Interviewer: The target is the transcription elongation factor GreA/GreB C-terminal domain-containing protein from Cohnella.

Target sequence: MSHSSEAAFREHLLEQLAYFDKETSELLRKAYPDLAKRDAIHELITGYCDHIQAYLDGDIIGETDVCVWIGSVVTIVDETDGSEERYKIVLPHEIDADLGYISFLSPLGSRLLLARRGDRIEVDSPAGSYGVLLFETVYG

Starting minibinder: MSELERIKARIREVSRRILEIAPEDKEVRRFLRMVGDKGLGGVNEAVARKNLRYAEELLERVEREARR

Predicted structure:
Amino acid sequence: MSHSSEAAFREHLLEQLAYFDKETSELLRKAYPDLAKRDAIHELITGYCDHIQAYLDGDIIGETDVCVWIGSVVTIVDETDGSEERYKIVLPHEIDADLGYISFLSPLGSRLLLARRGDRIEVDSPAGSYGVLLFETVYG
Amino acid sequence: MSELERIKARIREVSRRILEIAPEDKEVRRFLRMVGDKGLGGVNEAVARKNLRYAEELLERVEREARR
Repeated sequence: MSHSSEAAFREHLLEQLAYFDKETSELLRKAYPDLAKRDAIHELITGYCDHIQAYLDGDIIGETDVCVWIGSVVTIVDETDGSEERYKIVLPHEIDADLGYISFLSPLGSRLLLARRGDRIEVDSPAGSYGVLLFETVYG
Repeated sequence: MSELERIKARIREVSRRILEIAPEDKEVRRFLRMVGDKGLGGVNEAVARKNLRYAEELLERVEREARR
């Protein structure tokens, strides 16, 4: 990764930390009135932000295209039929079903966040529980 | 109830309907893992309307195919 590419990635992560620092309380209050669900989402956000901080502190290295970040484009393989699907993990205001832009809060997005290439992930949805393989993740 | 919450409620209703009609349809399964009851947390009205249109178009397709 070049200096300018890594610098842009680090800046995007800093922007995400600032976003969550400013917006998490309001997001949780407005979107998740059930306290149990609110706590679960808060833990998800906290874990993700802790991971960002570990990266920025130098505790983890070379992770841009190894794990899933908000902003990553992922390719998954649906284990029921072997088909490939592509999604971009985004913030809620960027959701677009036509483009495959899914919120990190969605059933699939929340399970993918911080997953690593090669991971098998179980997803619970109204249509049932199923497995997907994270085949590829690329930031951007 | 706000307009945003009304739109979200309609998306949930459409989601239930498409699951009832075509539970094994690949696009139905794909849509439900993107949207679910947590997938629209934090959205504004414009984003919610866009995704409702997608959901309604999907419903039209699965209803059309069920008639065959």

Designer: All structures and changes in binding here are computed predictions, not measurements.

Interviewer: What does G41I do, in the binder's loop between helices 2 and 3?

Designer: It is predicted to strengthen binding greatly. Glycine only grazes the target, whereas isoleucine rests against the target's Ala31, Lys37 and Leu105, probably filling a space with nonpolar surface. Other contacts shift too: binder Lys38 loses a backbone hydrogen bond to target Tyr32 and meets the target's own Ile41. This mutant becomes the parent sequence, the basis for further comparison.

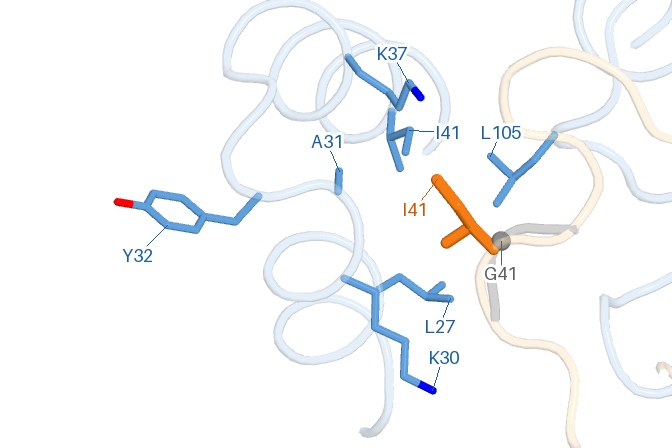
G41I, with the old residue in gray, the new side chain in orange and target residues, including Ala31, Lys37 and Leu105, in blue. Dashes in these pictures mark polar contacts in a single prediction; some don't hold up in repeat predictions, and the text doesn't count them.

Interviewer: And N51H, in helix 3?

Designer: That mutant ranks better. Asparagine hydrogen-bonds to the target backbone at Ile95 and Ala97. Histidine keeps the Ala97 bond and lies against both residues, so its ring seems to offer packing as well as a polar group. Although binder Phe31 loses touch with target Ala97, and binder Val47 with target Ile95, N51H joins the parent sequence.

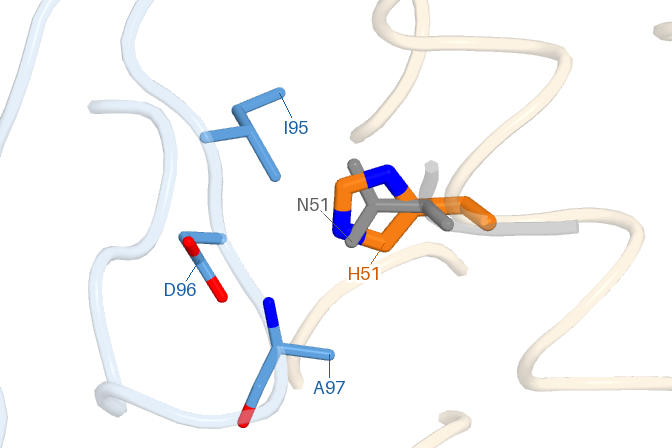
N51H beside target Ile95, Asp96 and Ala97.

Interviewer: How does M34E fare, in helix 2?

Designer: It ranks far worse. Methionine nestles among the target's Tyr87, Ala97, Gly100 and Ile102, and glutamate retains only Ile102. Binder His51 also loses its hydrogen bond to target Ala97. A charged group is probably costly on this largely nonpolar patch, and Met34 stays.

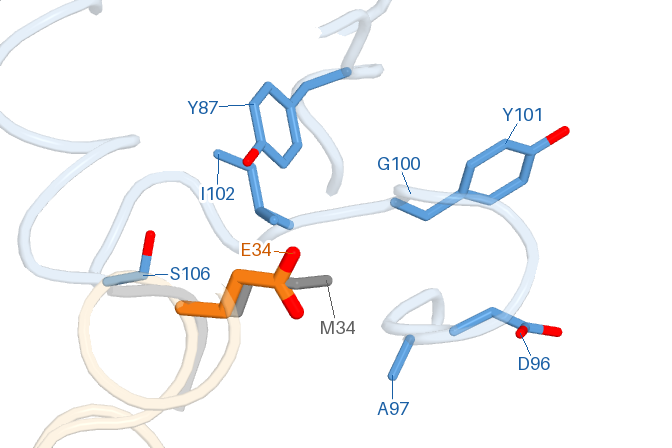
M34E with target residues including Tyr87, Ala97, Gly100 and Ile102.

Interviewer: What about G42K, in the loop?

Designer: It is predicted to be very harmful, so glycine remains. Gly42 lightly brushes the target's Leu27, Lys30 and Pro92. The mutant cannot be placed reliably, which leaves no new contacts to interpret. The loop may need glycine's small size or backbone freedom, but that is conjecture.

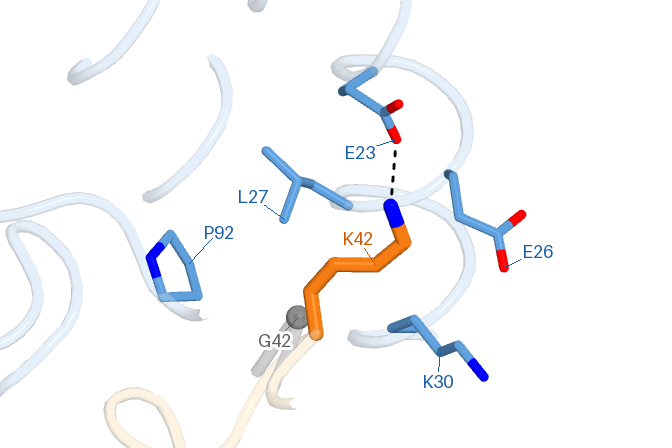
G42K near target Leu27, Lys30 and Pro92.

Interviewer: What happens with R33L, in helix 2?

Designer: The substitution is predicted to be helpful. Arginine forms salt bridges with the target's Asp78 and Glu85 and a hydrogen bond with its Tyr130. Leucine gives those up, but keeps the backbone hydrogen bond to target Leu108, still sits against Leu108 and Tyr130, and adds target Val123. These hydrophobic neighbours apparently suit a nonpolar side chain. Binder Met34 loses contact with target Tyr87, yet R33L is carried forward with G41I and N51H.

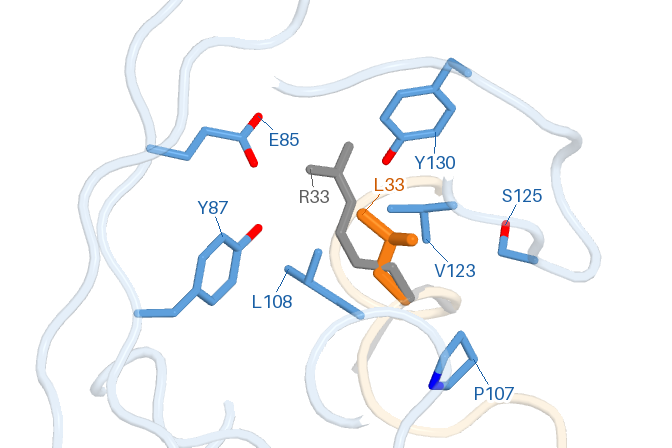
R33L among target Glu85, Leu108, Val123 and Tyr130.

Interviewer: And K38L, in the loop?

Designer: Predicted binding weakens sharply, and the substitution is dropped. Leucine touches the same target residues as lysine: Lys37, Ile41 and Leu105. Farther away, binder His51 loses its hydrogen bond, while binder Arg53 gains a salt bridge to target Asp98. The local contacts do not explain so large a change.

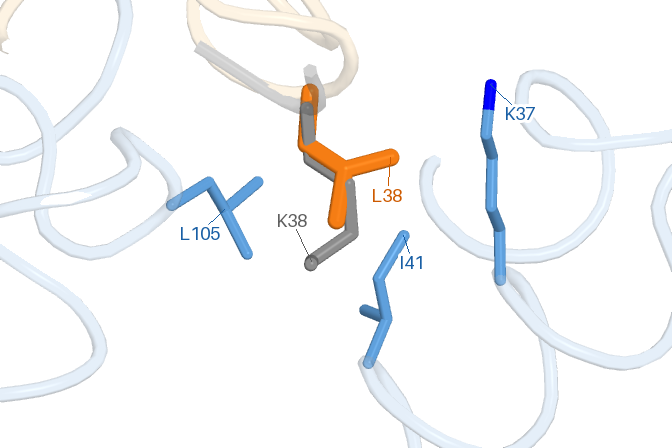
K38L against target Lys37, Ile41 and Leu105.

Interviewer: How about K38V at the same position?

Designer: It also ranks far worse than the parent sequence. Valine keeps the same target neighbours, and some contacts appear elsewhere, but binder His51 loses both its hydrogen bond and its packing with target Ala97. Both shorter, nonpolar replacements may subtly change how the binder sits. Lys38 is retained.

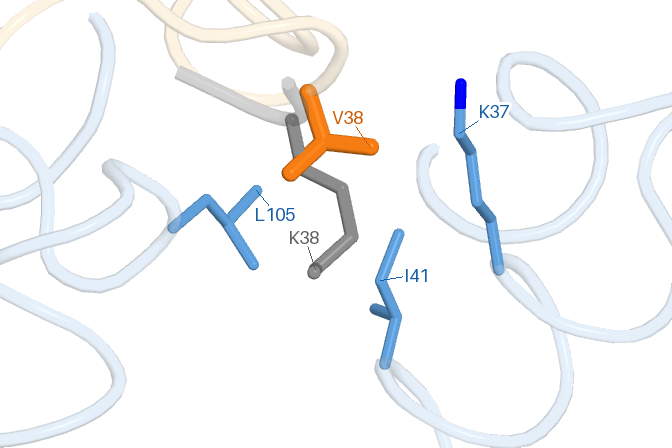
K38V with target Lys37, Ile41 and Leu105.

Interviewer: What does V43L do, farther along the loop?

Designer: This mutant ranks worse and is set aside. Valine rests on target Pro92, whereas leucine meets target Ile95 instead, and binder His51 loses its hold on target Ala97. The longer side chain may not fit where valine does.

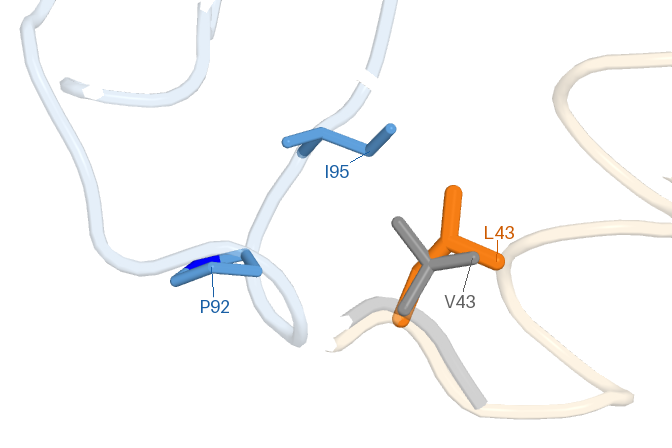
V43L beside target Pro92 and Ile95.

Interviewer: Back in helix 2, what about R30K?

Designer: It is predicted to weaken binding greatly. In the parent sequence, arginine only skims target Tyr87. Lysine lies against target Glu85 and forms a salt bridge with it, while binder Leu32 loses target Ala127. These contacts do not readily account for the size of the loss, and they show that a new salt bridge need not improve a design. Arg30 stays.

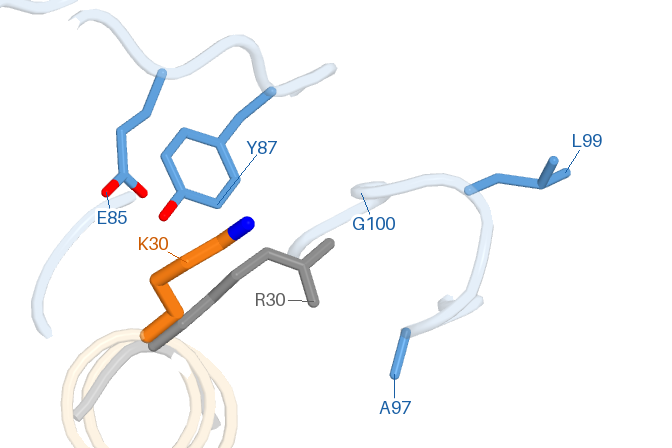
R30K with target residues including Glu85 and Tyr87.

Interviewer: And L32N, in the same helix?

Designer: That one is predicted to be harmful. Leucine covers the target's Pro126 and Ala127, while asparagine makes only glancing contact with that loop, and binder His51 loses its hydrogen bond. A polar amide is probably a poor partner for proline and alanine, and the parent sequence keeps leucine.

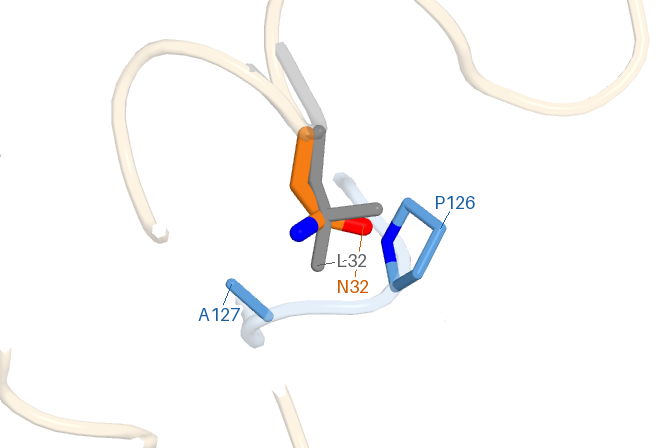
L32N next to target Pro126 and Ala127.

Interviewer: How does the loop substitution V43F rank?

Designer: Far worse. Like leucine, phenylalanine trades target Pro92 for Ile95, though here no contacts are lost elsewhere. Both larger residues leave Pro92, which suggests that this site suits a compact side chain. Val43 remains.

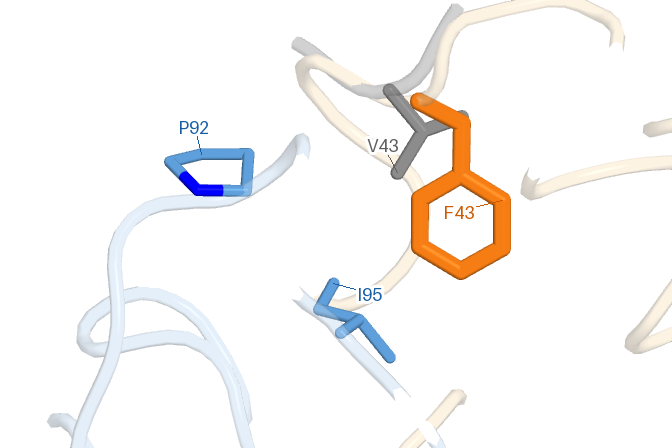
V43F near target Pro92 and Ile95.

Interviewer: What about G39S, also in the loop?

Designer: It ranks worse and is not kept. Glycine sits lightly by the target's Ile95, Ser103, Leu105 and Ser106. Serine presses against Ser106, but binder His51 parts from target Ala97, and binder Leu32 from target Ala127. Even a small side chain here may nudge the surfaces apart.

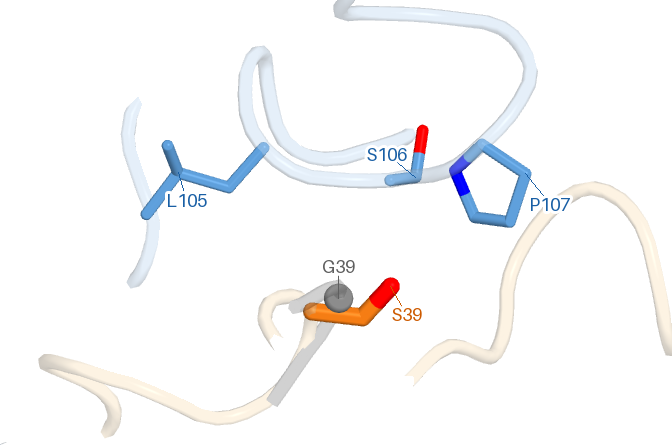
G39S beside target Leu105, Ser106 and Pro107.

Interviewer: And G39T?

Designer: The prediction is much weaker binding than for the parent sequence. Threonine also meets target Ser106, and although binder Met34 regains target Tyr87, binder His51 loses its contacts with target Ile95 and Ala97. A larger penalty for the bulkier, branched residue fits the idea of limited room. Gly39 stays.

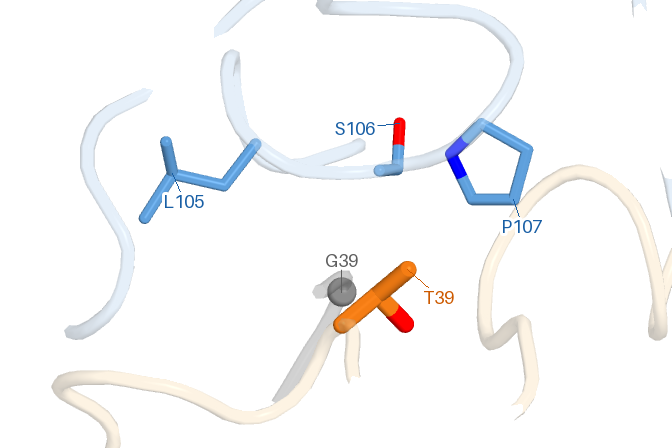
G39T with target Leu105, Ser106 and Pro107.

Interviewer: What is the outcome for M34T, in helix 2?

Designer: It is predicted to weaken binding. Methionine now touches the target's Ala97 and Ile102, while threonine touches Tyr87 and Ile102. The binder's Leu32, Leu33 and Tyr54 also lose packing with target Ala127, Leu108 and Asp98, respectively. Together with M34E, this suggests that the site favors methionine's long, flexible, nonpolar chain, which is retained.

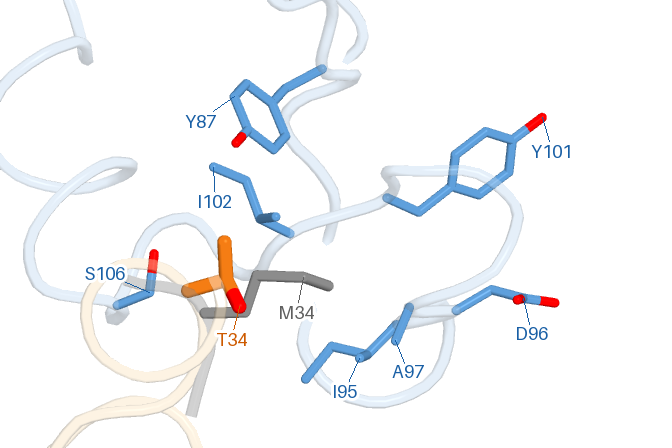
M34T among target Tyr87, Ala97 and Ile102.

Interviewer: In helix 3, how does Y54H do?

Designer: The mutant ranks far worse. Tyrosine lies across the target's Ala97 and Asp98, which histidine hardly reaches, and neighbouring binder His51 loses its contacts with Ala97 as well. The larger ring probably helps seat helix 3 on this target loop. Tyr54 stays.

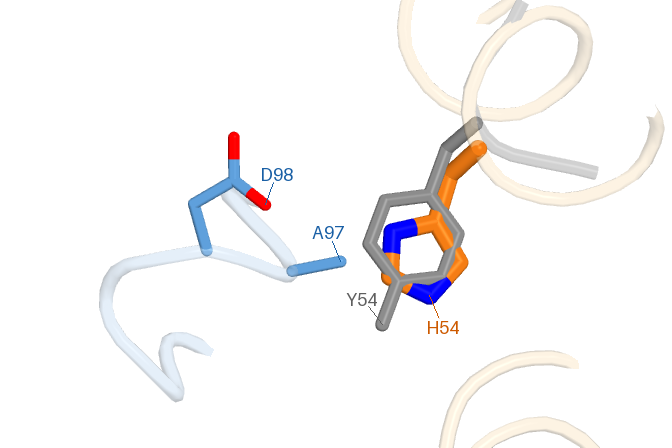
Y54H next to target Ala97 and Asp98.

Interviewer: What about L33H, in helix 2?

Designer: It is predicted to be harmful, so leucine remains. Histidine preserves the backbone hydrogen bond to target Leu108 and the packing with Leu108 and Tyr130, but misses target Val123. Binder Leu19 also loses target Pro126. Arginine lacks the Val123 contact too, so reaching that residue may be part of leucine's advantage.

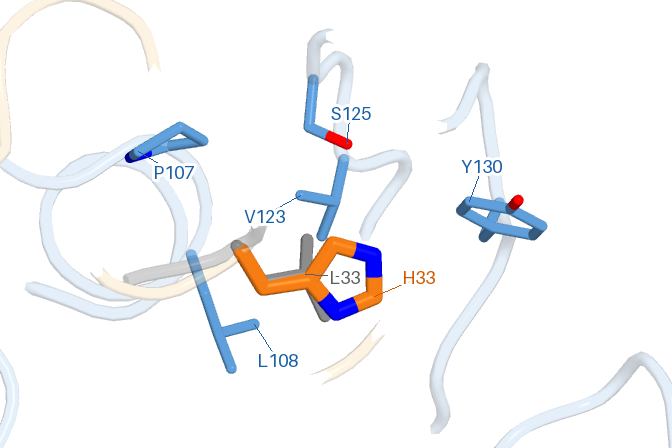
L33H with target Leu108, Val123 and Tyr130.

Interviewer: And I41V, in the binder's loop?

Designer: It is predicted to be harmless, ranking about the same. Valine keeps the target's Ala31 and Leu105 while giving up its Lys37 and Ile41, which suggests that the retained contacts are enough. With no clear gain, the parent sequence keeps isoleucine.

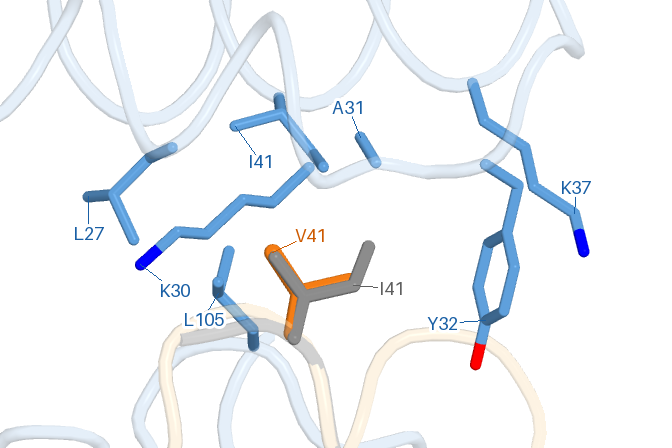
Binder substitution I41V among target Ala31, Lys37, Ile41 and Leu105.

Interviewer: Which design comes out best overall?

Designer: The one carrying R33L, G41I and N51H. It ranks far better than the start, and its interface is predicted with confidence.

Final sequence: MSELERIKARIREVSRRILEIAPEDKEVRRFLLMVGDKGLIGVNEAVARKHLRYAEELLERVEREARR

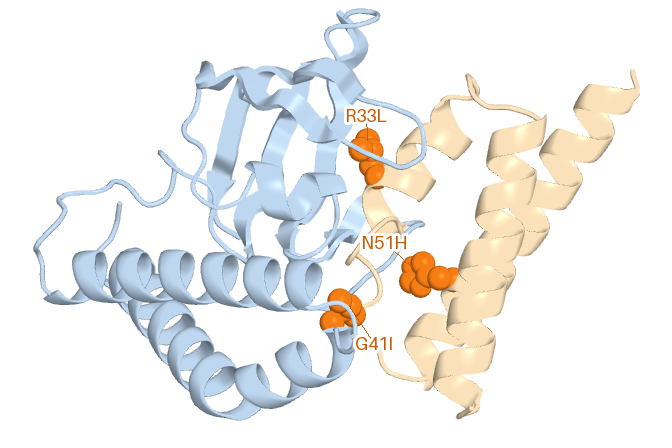
The whole final complex, with the target in pale blue, the binder in pale orange and the side chains from R33L, G41I and N51H as orange spheres.

Interviewer: So what does this target want from a binder?

Designer: The predictions favor a nonpolar face on binder helix 2: Leu32 against target Pro126 and Ala127, Leu33 against target Leu108, Val123 and Tyr130, and Met34 against target Ala97 and Ile102. Binder Lys26 and Arg29 add salt bridges to target Asp81 and Asp78, though no mutant tests them.

In the binder's loop, they favor isoleucine or valine at 41, reaching target Ala31 and Leu105, a compact valine at 43 by target Pro92, and glycine at 39 and 42. On helix 3, they favor histidine at 51, which both packs and hydrogen-bonds at target Ala97, with tyrosine's large ring at 54 alongside.

They argue against polar or charged side chains at binder positions 32 to 34, extra bulk at 39, 42 or 43, and histidine at 54. They also favor keeping binder Arg30 and Lys38, whose replacements rank far worse even though their own contacts look no poorer.